# Design review: a minibinder against a Flavobacterium DUF6705 protein

Target, a DUF6705 domain-containing protein from Flavobacterium, or possibly one domain of it: MKTIQYIKIMLFVVITINCNAQTSVVDLLDDDGSAITNTYYKDVNNLLNPFEGTYLYTNGNTSFKIILVKVVQQYNGRYYEDLLIGEYKYIENGVLKVNTLPELSTVYNNQRVHNIDGNSIIYNNDRAWKCPLCATGEKRLETSIRDASTDRYALLFMRKVMVGSQEALSIKISQVTMTSYQVGTTPPPAFSLPFGEYTLIKQ

Starting design, a 74-residue minibinder: MKYIFEVELRSSSADPDDYTEDEALKLGFFLLIKRDGNEKAHEARLIERKRIEEQTDPDDPGAPVITYYFTFET

A model of the two together, with the target as the first chain:
């Protein structure tokens, strides 16, 4: 009697678990940061798509090249998400400082490991990046950039713009930096990429 | 295992921006997922938090530098 009861309970639990394996979908515009396990945070409106491409800033012998690619429904070890990933090359006064472009061809188990990544939507009125020239309700991006020479991250804001007839990417490398390290180890050196705003022409 | 998430804010005198402790903690938790994977991030326990306002930014002498330290145990 009791043994048969436990078998029925265990079979019900197994069936329930299988029925609940289906992934819930949340629009990126509705992402509140809850990071709910096995949820799919989806770019329902394809807001990330226009940001894909190769972009180049130049000023004399200084240049900053960014390549952005959209990744669809990748599993980050907790939930599924659409995001941008990217890599970059920074040359300062003719001297190569950092080049992460070769990593773009790598498919990591978690694609957020790329040195540029993110999918956070911000609007024209975001407090961390003022935009007097934005249209009301204009959507922009908040991502992160890793300084590969110091292993520190900064926030990387992005806006699609036009420079004359050329597509371009307006960015801000924010003065909000972050890192992690094991207790008892030496912290990474200070972030070394130049903070500020840049306009990169789409190539 | 114990590790520190460090979030550093450099406010500008012309455009002060001060992330709250909760906002800084979300950034730290996000780095946890990037570096140690979701299973460690899911089980991480915040055991210590510290805020330091130490020095004026050398590029903006009137602006503070605020650093949050979050110690996690997995």
């Amino acid at each position: 009697m009791k043994t048969i009861q436990y078998i029925k309970i265990m079979l019900f639990v197994v069936i329930t678990i299988n029925c609940n394996a289906q992934t819930s979908v949340v629009d990126l515009l509705d992402d509140d940061g809850s990071a709910i396990t096995n949820t799919y945070y989806k770019d329902v409106n394809n807001l990330l798509n226009p940001f894909e491409g190769t972009y180049l800033y130049t000023n004399g012998n200084t240049s900053f090249k960014i390549i952005l690619v959209k990744v669809v429904q990748q599993y980050n070890g907790r939930y599924y998400e659409d995001l941008l990933i990217g890599e970059y090359k920074y040359i300062e006064n003719g001297v190569l400082k950092v080049n992460t472009l070769p990593e773009l061809s790598t498919v990591y188990n978690n694609q957020r490991v790329h040195n540029i990544d993110g999918n956070s939507i911000i609007y024209n009125n975001d407090r961390a990046w003022k935009c007097p020239l934005c249209a009301t309700g204009e959507k922009r991006l908040e991502t992160s950039i890793r300084d590969a020479s110091t292993d520190r991250y900064a926030l990387l804001f992005m806006r699609k713009v036009m420079v004359g007839s050329q597509e371009a990417l307006s960015i801000k490398i924010s003065q909000v930096t972050m890192t992690s390290y094991q207790v008892g180890t030496t912290p990474p050196p200070a972030f070394s990429l130049p903070f500020g705003e840049y306009t990169l022409i789409k190539q | 295992m114990k590790y520190i998430f460090e979030v550093e804010l450099r406010s500008s005198s012309a455009d002060p921006d001060d992330y709250t402790e909760d906002e800084a903690l979300k950034l730290g938790f996000f780095l946890l997922i990037k570096r140690d994977g979701n299973e460690k991030a899911h089980e991480a326990r915040l055991i210590e938090r510290k805020r330091i306002e130490e020095q004026t930014d050398p590029d903006d002498p009137g602006a503070p530098v605020i650093t949050y330290y979050f110690t996690f145990e997995t």

The site centered on a target strand and its adjoining loop residues, from Gln175 to Val183, with which the binder's first strand paired through backbone hydrogen bonds. Alongside, binder Tyr19, Leu27 and Leu31 covered a hydrophobic patch formed by target Tyr153, Leu155, Val176 and Met178. Charged target residues bordered the site, among them Arg78, Asp117, Arg127, Asp151 and Arg152.

All structures and effects on binding described here were computed, so they are plausible estimates and not measurements. Each trial made one edit to the incumbent, the best design up to that point, and was judged against it.

## Trial 1: Val7 to Trp

Changing Val7 to Trp in the binder's first strand gave a predicted loss, and the starting design remained the incumbent. Valine had only grazed target Val176, Thr177 and Met178, whereas tryptophan pressed against Val176 and Met178. Elsewhere, binder Ser13 and Asp18 gained contacts, but Glu23 lost its salt bridge to target Arg127. The large ring may have unsettled a fit that suited the compact, strand-favoring valine.

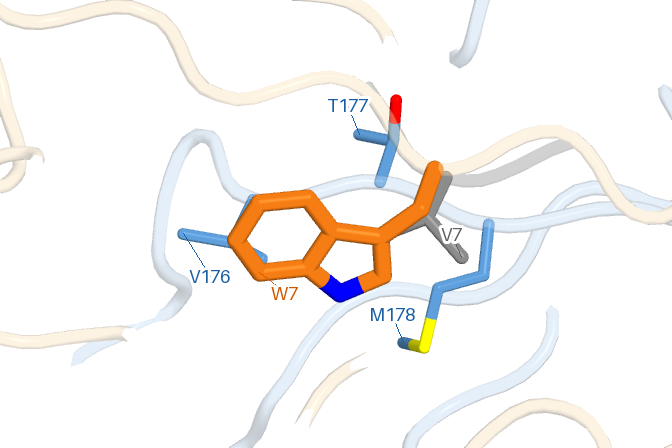
Binder Val7 to Trp near target Val176, Thr177 and Met178, with the old side chain gray, the new one orange and target residues blue. The close-ups each come from a single predicted structure, whose polar contacts are dashed; a bond that most other predictions lack is treated as absent in the text.

## Trial 2: Arg35 to Thr

Arg35 to Thr, in the binder's first helix, left the prediction about level and was not kept. Arginine had formed a salt bridge with target Asp151 and hydrogen bonds with Asp151 and Ser180, while threonine scarcely reached target Tyr153 and Ser180. Those polar bonds may have been worth little in competition with water, or a new contact between binder Phe29 and target Arg78 may have compensated.

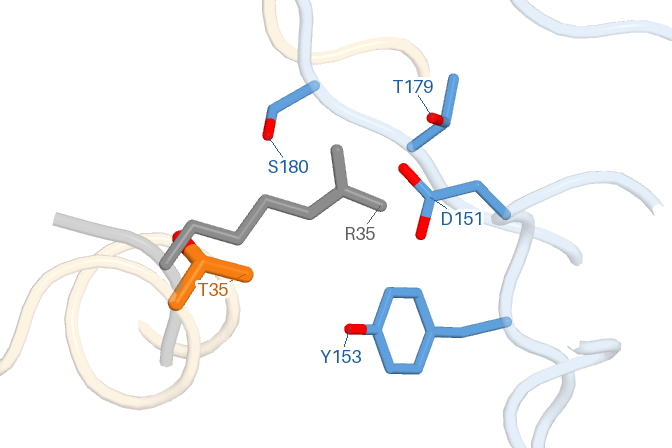
Binder Arg35 to Thr, with target Asp151, Tyr153, Thr179 and Ser180.

## Trial 3: Tyr3 to Gly

The calculation was indifferent to Tyr3 to Gly, early in the binder's first strand, so tyrosine stayed. Both residues made only glancing contact with target Tyr181, Gln182 and Val183, which suggested that the ring contributed little to the interface.

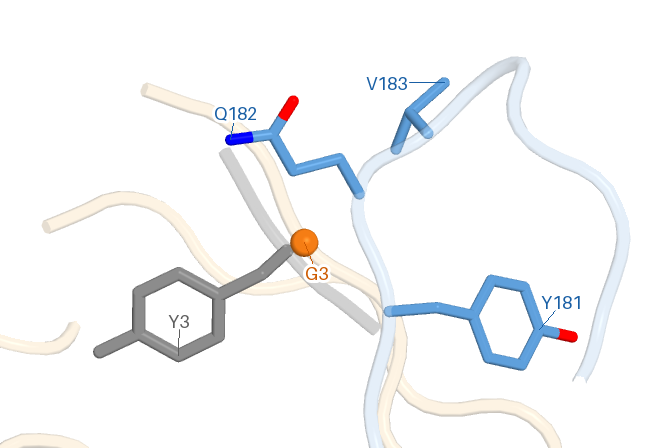
Binder Tyr3 to Gly beside target Tyr181, Gln182 and Val183.

## Trial 4: Asp17 to Leu

Asp17 to Leu, in the loop after the binder's first strand, brought a predicted gain, and this variant became the incumbent. Aspartate had made no lasting contact with the target. Leucine settled against target Gln175 and Val176, probably extending the cover over the hydrophobic patch. A nonpolar side chain can shed its surrounding water at such a surface far more cheaply than a carboxylate can.

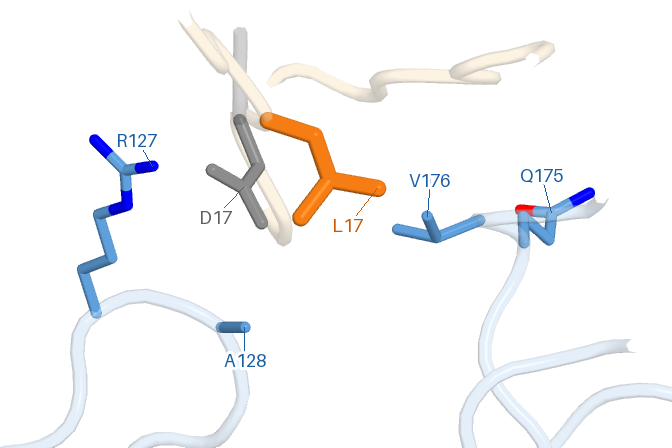
Binder Asp17 to Leu, with target Arg127, Ala128, Gln175 and Val176.

## Trial 5: Glu6 to Val

Glu6 to Val, in the binder's first strand, made no appreciable predicted difference and was set aside. It removed a salt bridge to target Arg152 and a hydrogen bond to target Tyr181. Valine preserved the backbone bond to target Thr179 and lay against both Thr179 and Tyr181, so strand pairing and packing appeared sufficient here without the charge.

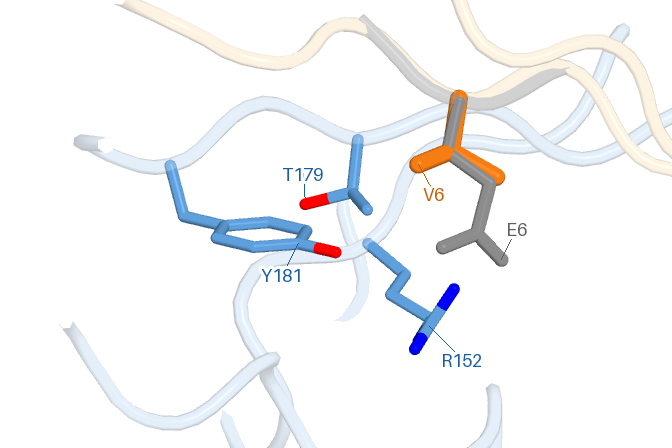
Binder Glu6 to Val near target Arg152, Thr179 and Tyr181.

## Trial 6: His42 to Glu

In the binder's second helix, His42 to Glu was neither favored nor disfavored, and histidine was retained. Each side chain only brushed target Arg78. Although glutamate offered the complementary charge, no salt bridge formed.

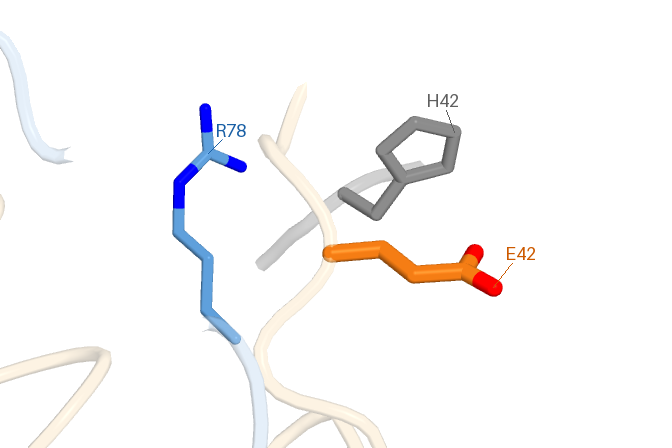
Binder His42 to Glu beside target Arg78.

## Trial 7: Glu6 to Leu

Changing binder Glu6 to Leu produced a predicted tie, leaving the incumbent in place. Like valine, leucine gave up glutamate's side-chain bonds to target Arg152 and Tyr181, while keeping the backbone bond to Thr179 and resting on the Tyr181 ring. All three residues shared those last two features, which probably mattered more than charge.

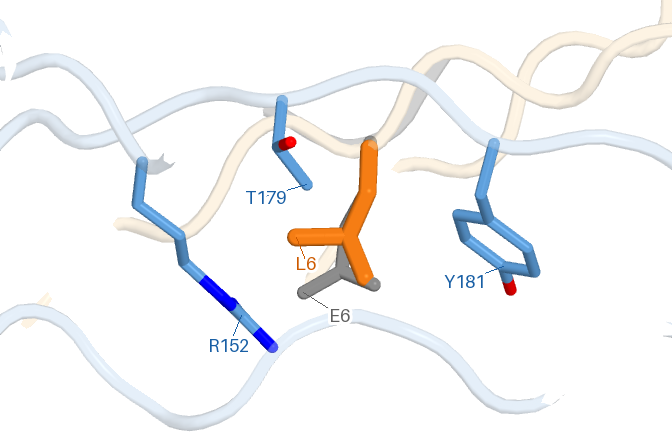
Binder Glu6 to Leu, with target Arg152, Thr179 and Tyr181.

## Trial 8: Val7 to Gln

Val7 to Gln, in the binder's first strand, was disfavored by the calculation and dropped. Glutamine leaned on target Val176 and Met178, where valine had only skimmed Thr177 and Met178. Meanwhile binder Leu27 lost its packing against target Met178, as did binder Lys34 against target Arg112. With both an aromatic and a polar replacement faring worse, the position seemed to prefer a small, beta-branched residue, even at the price of less direct contact.

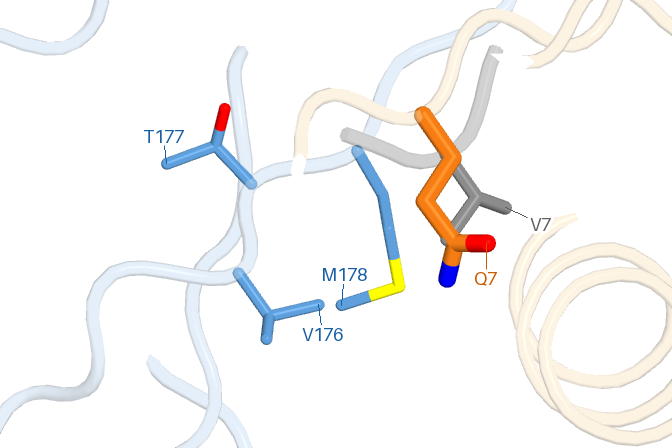
Binder Val7 to Gln near target Val176, Thr177 and Met178.

## Trial 9: Asp36 to Ile

The calculation favored Asp36 to Ile, in the binder's first helix, and the edit joined Leu17 in the incumbent. Neither residue touched the target consistently, so direct contacts did not explain the result. Nearby, binder Asn38 gained a hydrogen bond to the backbone of target Asn76, but binder Arg35 drew close to the like-charged target Arg146, and binder Leu31 and Lys34 lost some packing. Aspartate is a poor helix former, and replacing it may have steadied this part of the binder.

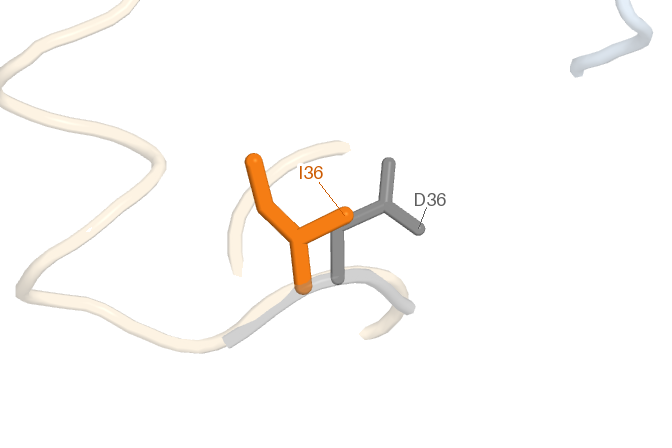
Binder Asp36 to Ile, with no target residue near enough to be drawn.

## Trial 10: Leu9 to Ile

Leu9 to Ile, in the binder's first strand, came out about even in the prediction and was not adopted. Leucine had rested on target Val176, whereas isoleucine made only faint contact with Gln175 and Val176. Binder Leu17 also slipped off target Val176. Some loosening there was apparently tolerable with a hydrophobic residue still in place.

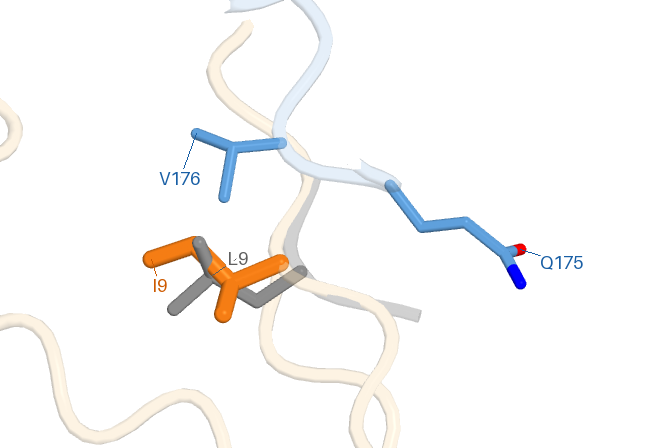
Binder Leu9 to Ile beside target Gln175 and Val176.

## Trial 11: Gln55 to Pro

No predicted gain or loss followed from Gln55 to Pro, and the incumbent stood. This binder loop position had no persistent target contact with either residue. Proline restricts the backbone, but the loop seemed to accept that without benefit or cost.

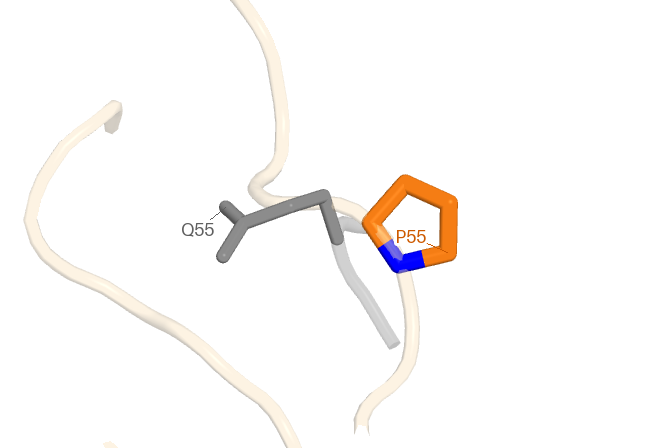
Binder Gln55 to Pro, too far from the target for any of its residues to be shown.

## Trial 12: Asp15 to Glu

Asp15 to Glu, in the loop after the binder's first strand, was neutral in the calculation, so aspartate remained. Both acids formed a salt bridge with target Lys172. The loop and the flexible lysine presumably absorbed the extra length.

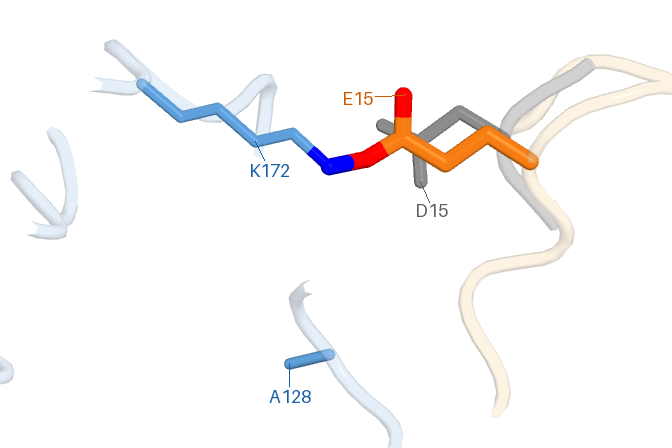
Binder Asp15 to Glu, with target Ala128 and Lys172.

## Trial 13: Phe5 to His

Phe5 to His, in the binder's first strand, caused a large predicted loss and was rejected. Histidine lay against target Ser180 as phenylalanine had, and even added a hydrogen bond to it, so the local contacts did not account for the drop.

Farther away, binder Tyr3, Val7 and Asp15 gained contacts, but binder Glu6 and Asp18 lost their respective salt bridges to target Arg152 and Arg127, and binder Leu17 came off target Gln175. Such scattered shifts suggested that the hydrophobic phenyl ring had supported the binder's fold or seating in a way the smaller, polar ring could not.

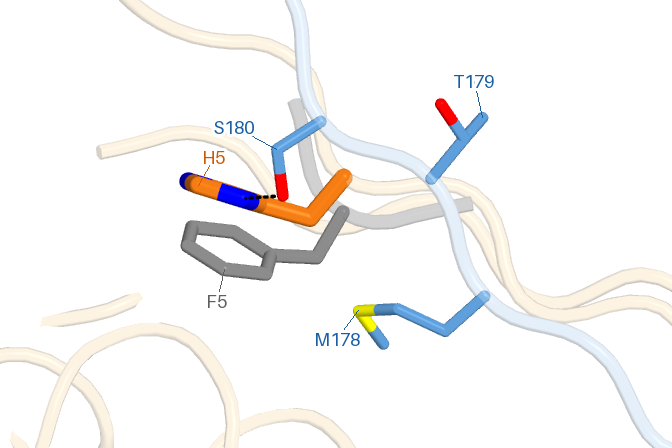
Binder Phe5 to His near target Met178, Thr179 and Ser180.

## Trial 14: Glu8 to Thr

The prediction hardly moved with Glu8 to Thr, in the binder's first strand, and the edit was not carried forward. Both residues bonded to target Thr177 through the backbone, which likely made the side chain secondary. New packing of binder Glu6 against target Thr179, and of binder Phe30 against target Arg112, brought no evident advantage.

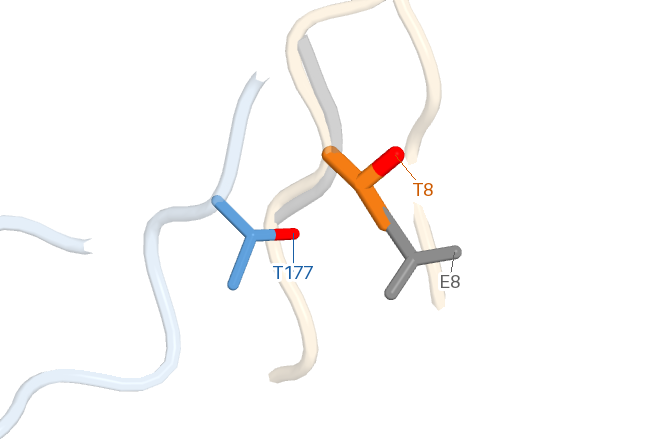
Binder Glu8 to Thr beside target Thr177.

## Trial 15: Tyr19 to Asn

A predicted loss followed Tyr19 to Asn, in the loop before the binder's first helix, so tyrosine was kept. Its ring had covered target Leu155 and Val176, while the short, polar asparagine hardly reached Val176. Binder Leu17 also lost its packing with target Gln175, and binder Glu23 its salt bridge to target Arg127. The ring probably both shielded the hydrophobic patch and anchored the surrounding loop.

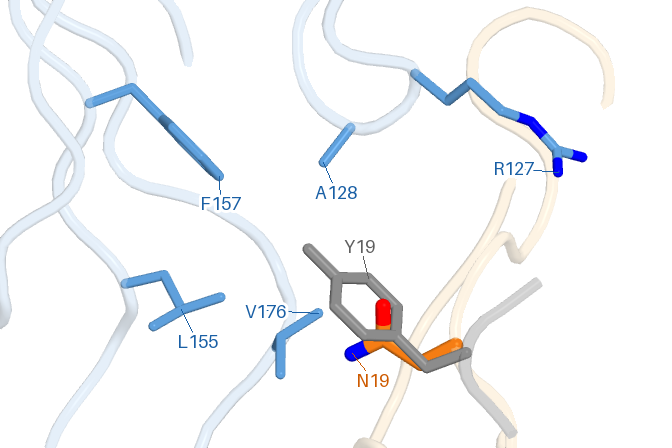
Binder Tyr19 to Asn, with target Arg127, Ala128, Leu155, Phe157 and Val176.

## Trial 16: Asn38 to Glu

Asn38 to Glu, in the binder's second helix, was computed to be on a par with the incumbent and did not replace it. Asparagine had hydrogen-bonded to target Asn76 and lain against Arg78. Glutamate spread across target Asn76, Arg78 and Tyr79 and bonded to Tyr79 instead, while binder His42 lost its hydrogen bond to target Arg78. One polar arrangement seemed to have been traded for another of similar worth.

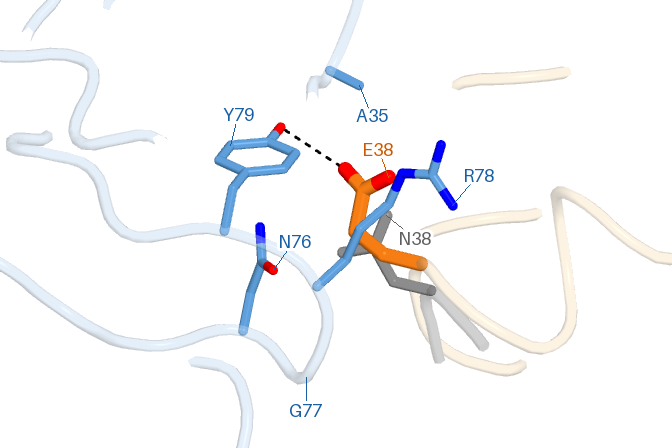
Binder Asn38 to Glu near target Asn76, Gly77, Arg78 and Tyr79.

## Trial 17: Tyr3 to Trp

Enlarging binder Tyr3 to Trp left predicted binding essentially unchanged, and the incumbent held. Tyrosine by then rested against target Gln182, and tryptophan added contact with target Tyr181. Since glycine had also been neutral in the starting design, side-chain size appeared to matter little at this strand position.

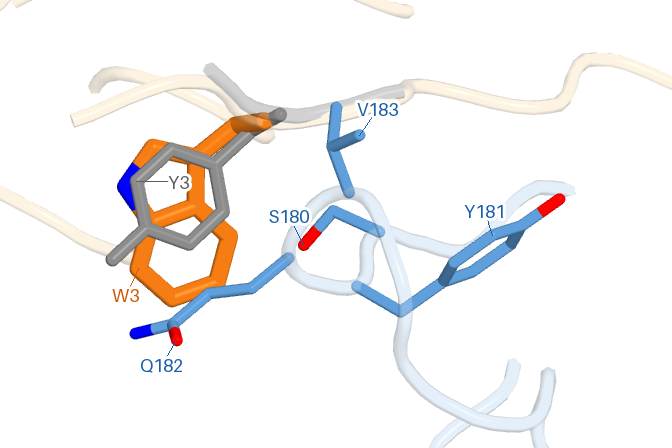
Binder Tyr3 to Trp, with target Ser180, Tyr181, Gln182 and Val183.

## Trial 18: Asp18 to Leu

The calculation disfavored Asp18 to Leu, in the loop before the binder's first helix, and aspartate stayed. It had lain against target Arg127 and formed a salt bridge with it, whereas leucine offered that arginine only a backbone hydrogen bond. Binder Leu27 also lost its packing with target Leu155. The same substitution had helped at binder position 17, probably because that aspartate had no steady partner and leucine could reach a nonpolar surface. Here it removed a charge pair.

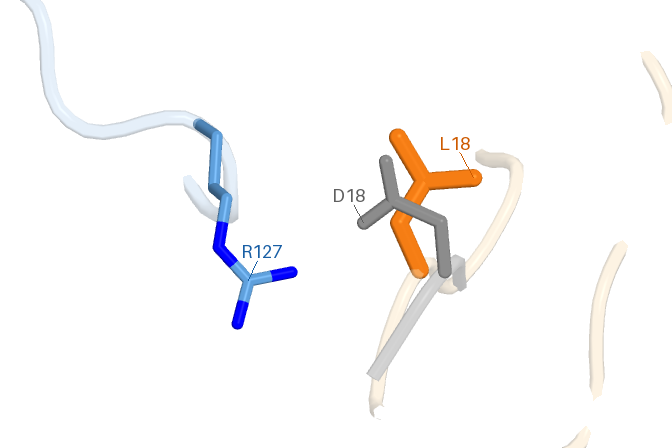
Binder Asp18 to Leu beside target Arg127.

## The final design

The best design was the incumbent from trial 9, carrying Asp17 to Leu and Asp36 to Ile. Together the edits gave a large predicted gain over the start, and the interface was modelled with confidence.

Final sequence: MKYIFEVELRSSSADPLDYTEDEALKLGFFLLIKRIGNEKAHEARLIERKRIEEQTDPDDPGAPVITYYFTFET

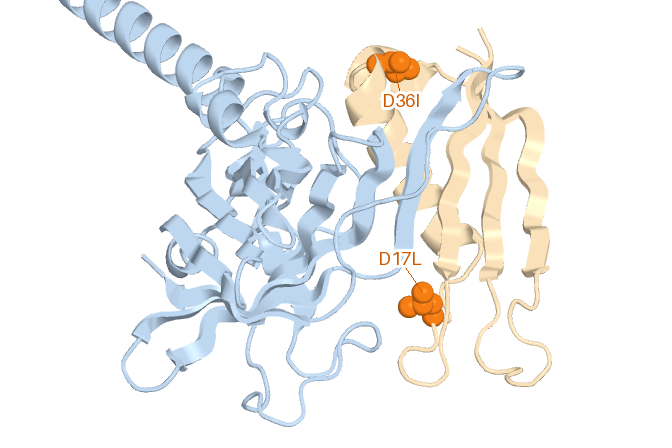
The final complex, with the target pale blue, the binder pale orange and the changed binder side chains, Leu17 and Ile36, as orange spheres.

## What the predictions favored for this target

The favored designs paired a strand with target Gln175 to Val183, using the backbone of binder positions 2, 4, 6, 8 and 10. Side chains at binder positions 3, 6 and 8 tolerated the replacements tried, and position 9 accepted leucine or isoleucine. Position 5 did best with the hydrophobic ring of phenylalanine, and position 7 with compact valine.

Over the target's hydrophobic patch, the predictions favored a nonpolar side chain at binder position 17 and the aromatic ring at position 19. Binder Leu27 and Leu31 completed that cover, and binder Lys34 paired with target Asp117, although these three were never varied. Isoleucine was preferred to aspartate at binder position 36, probably for an indirect reason.

Among the charge pairs, an acid at binder position 18 facing target Arg127 had the clearest support. Either acid served at binder position 15 opposite target Lys172, the salt bridges of binder Glu6 and Arg35 were individually dispensable, and glutamates placed near target Arg78 gained nothing.

The predictions argued most strongly against histidine at binder position 5, and also against larger side chains at 7, a short polar residue at 19 and a hydrophobic replacement for the acid at 18.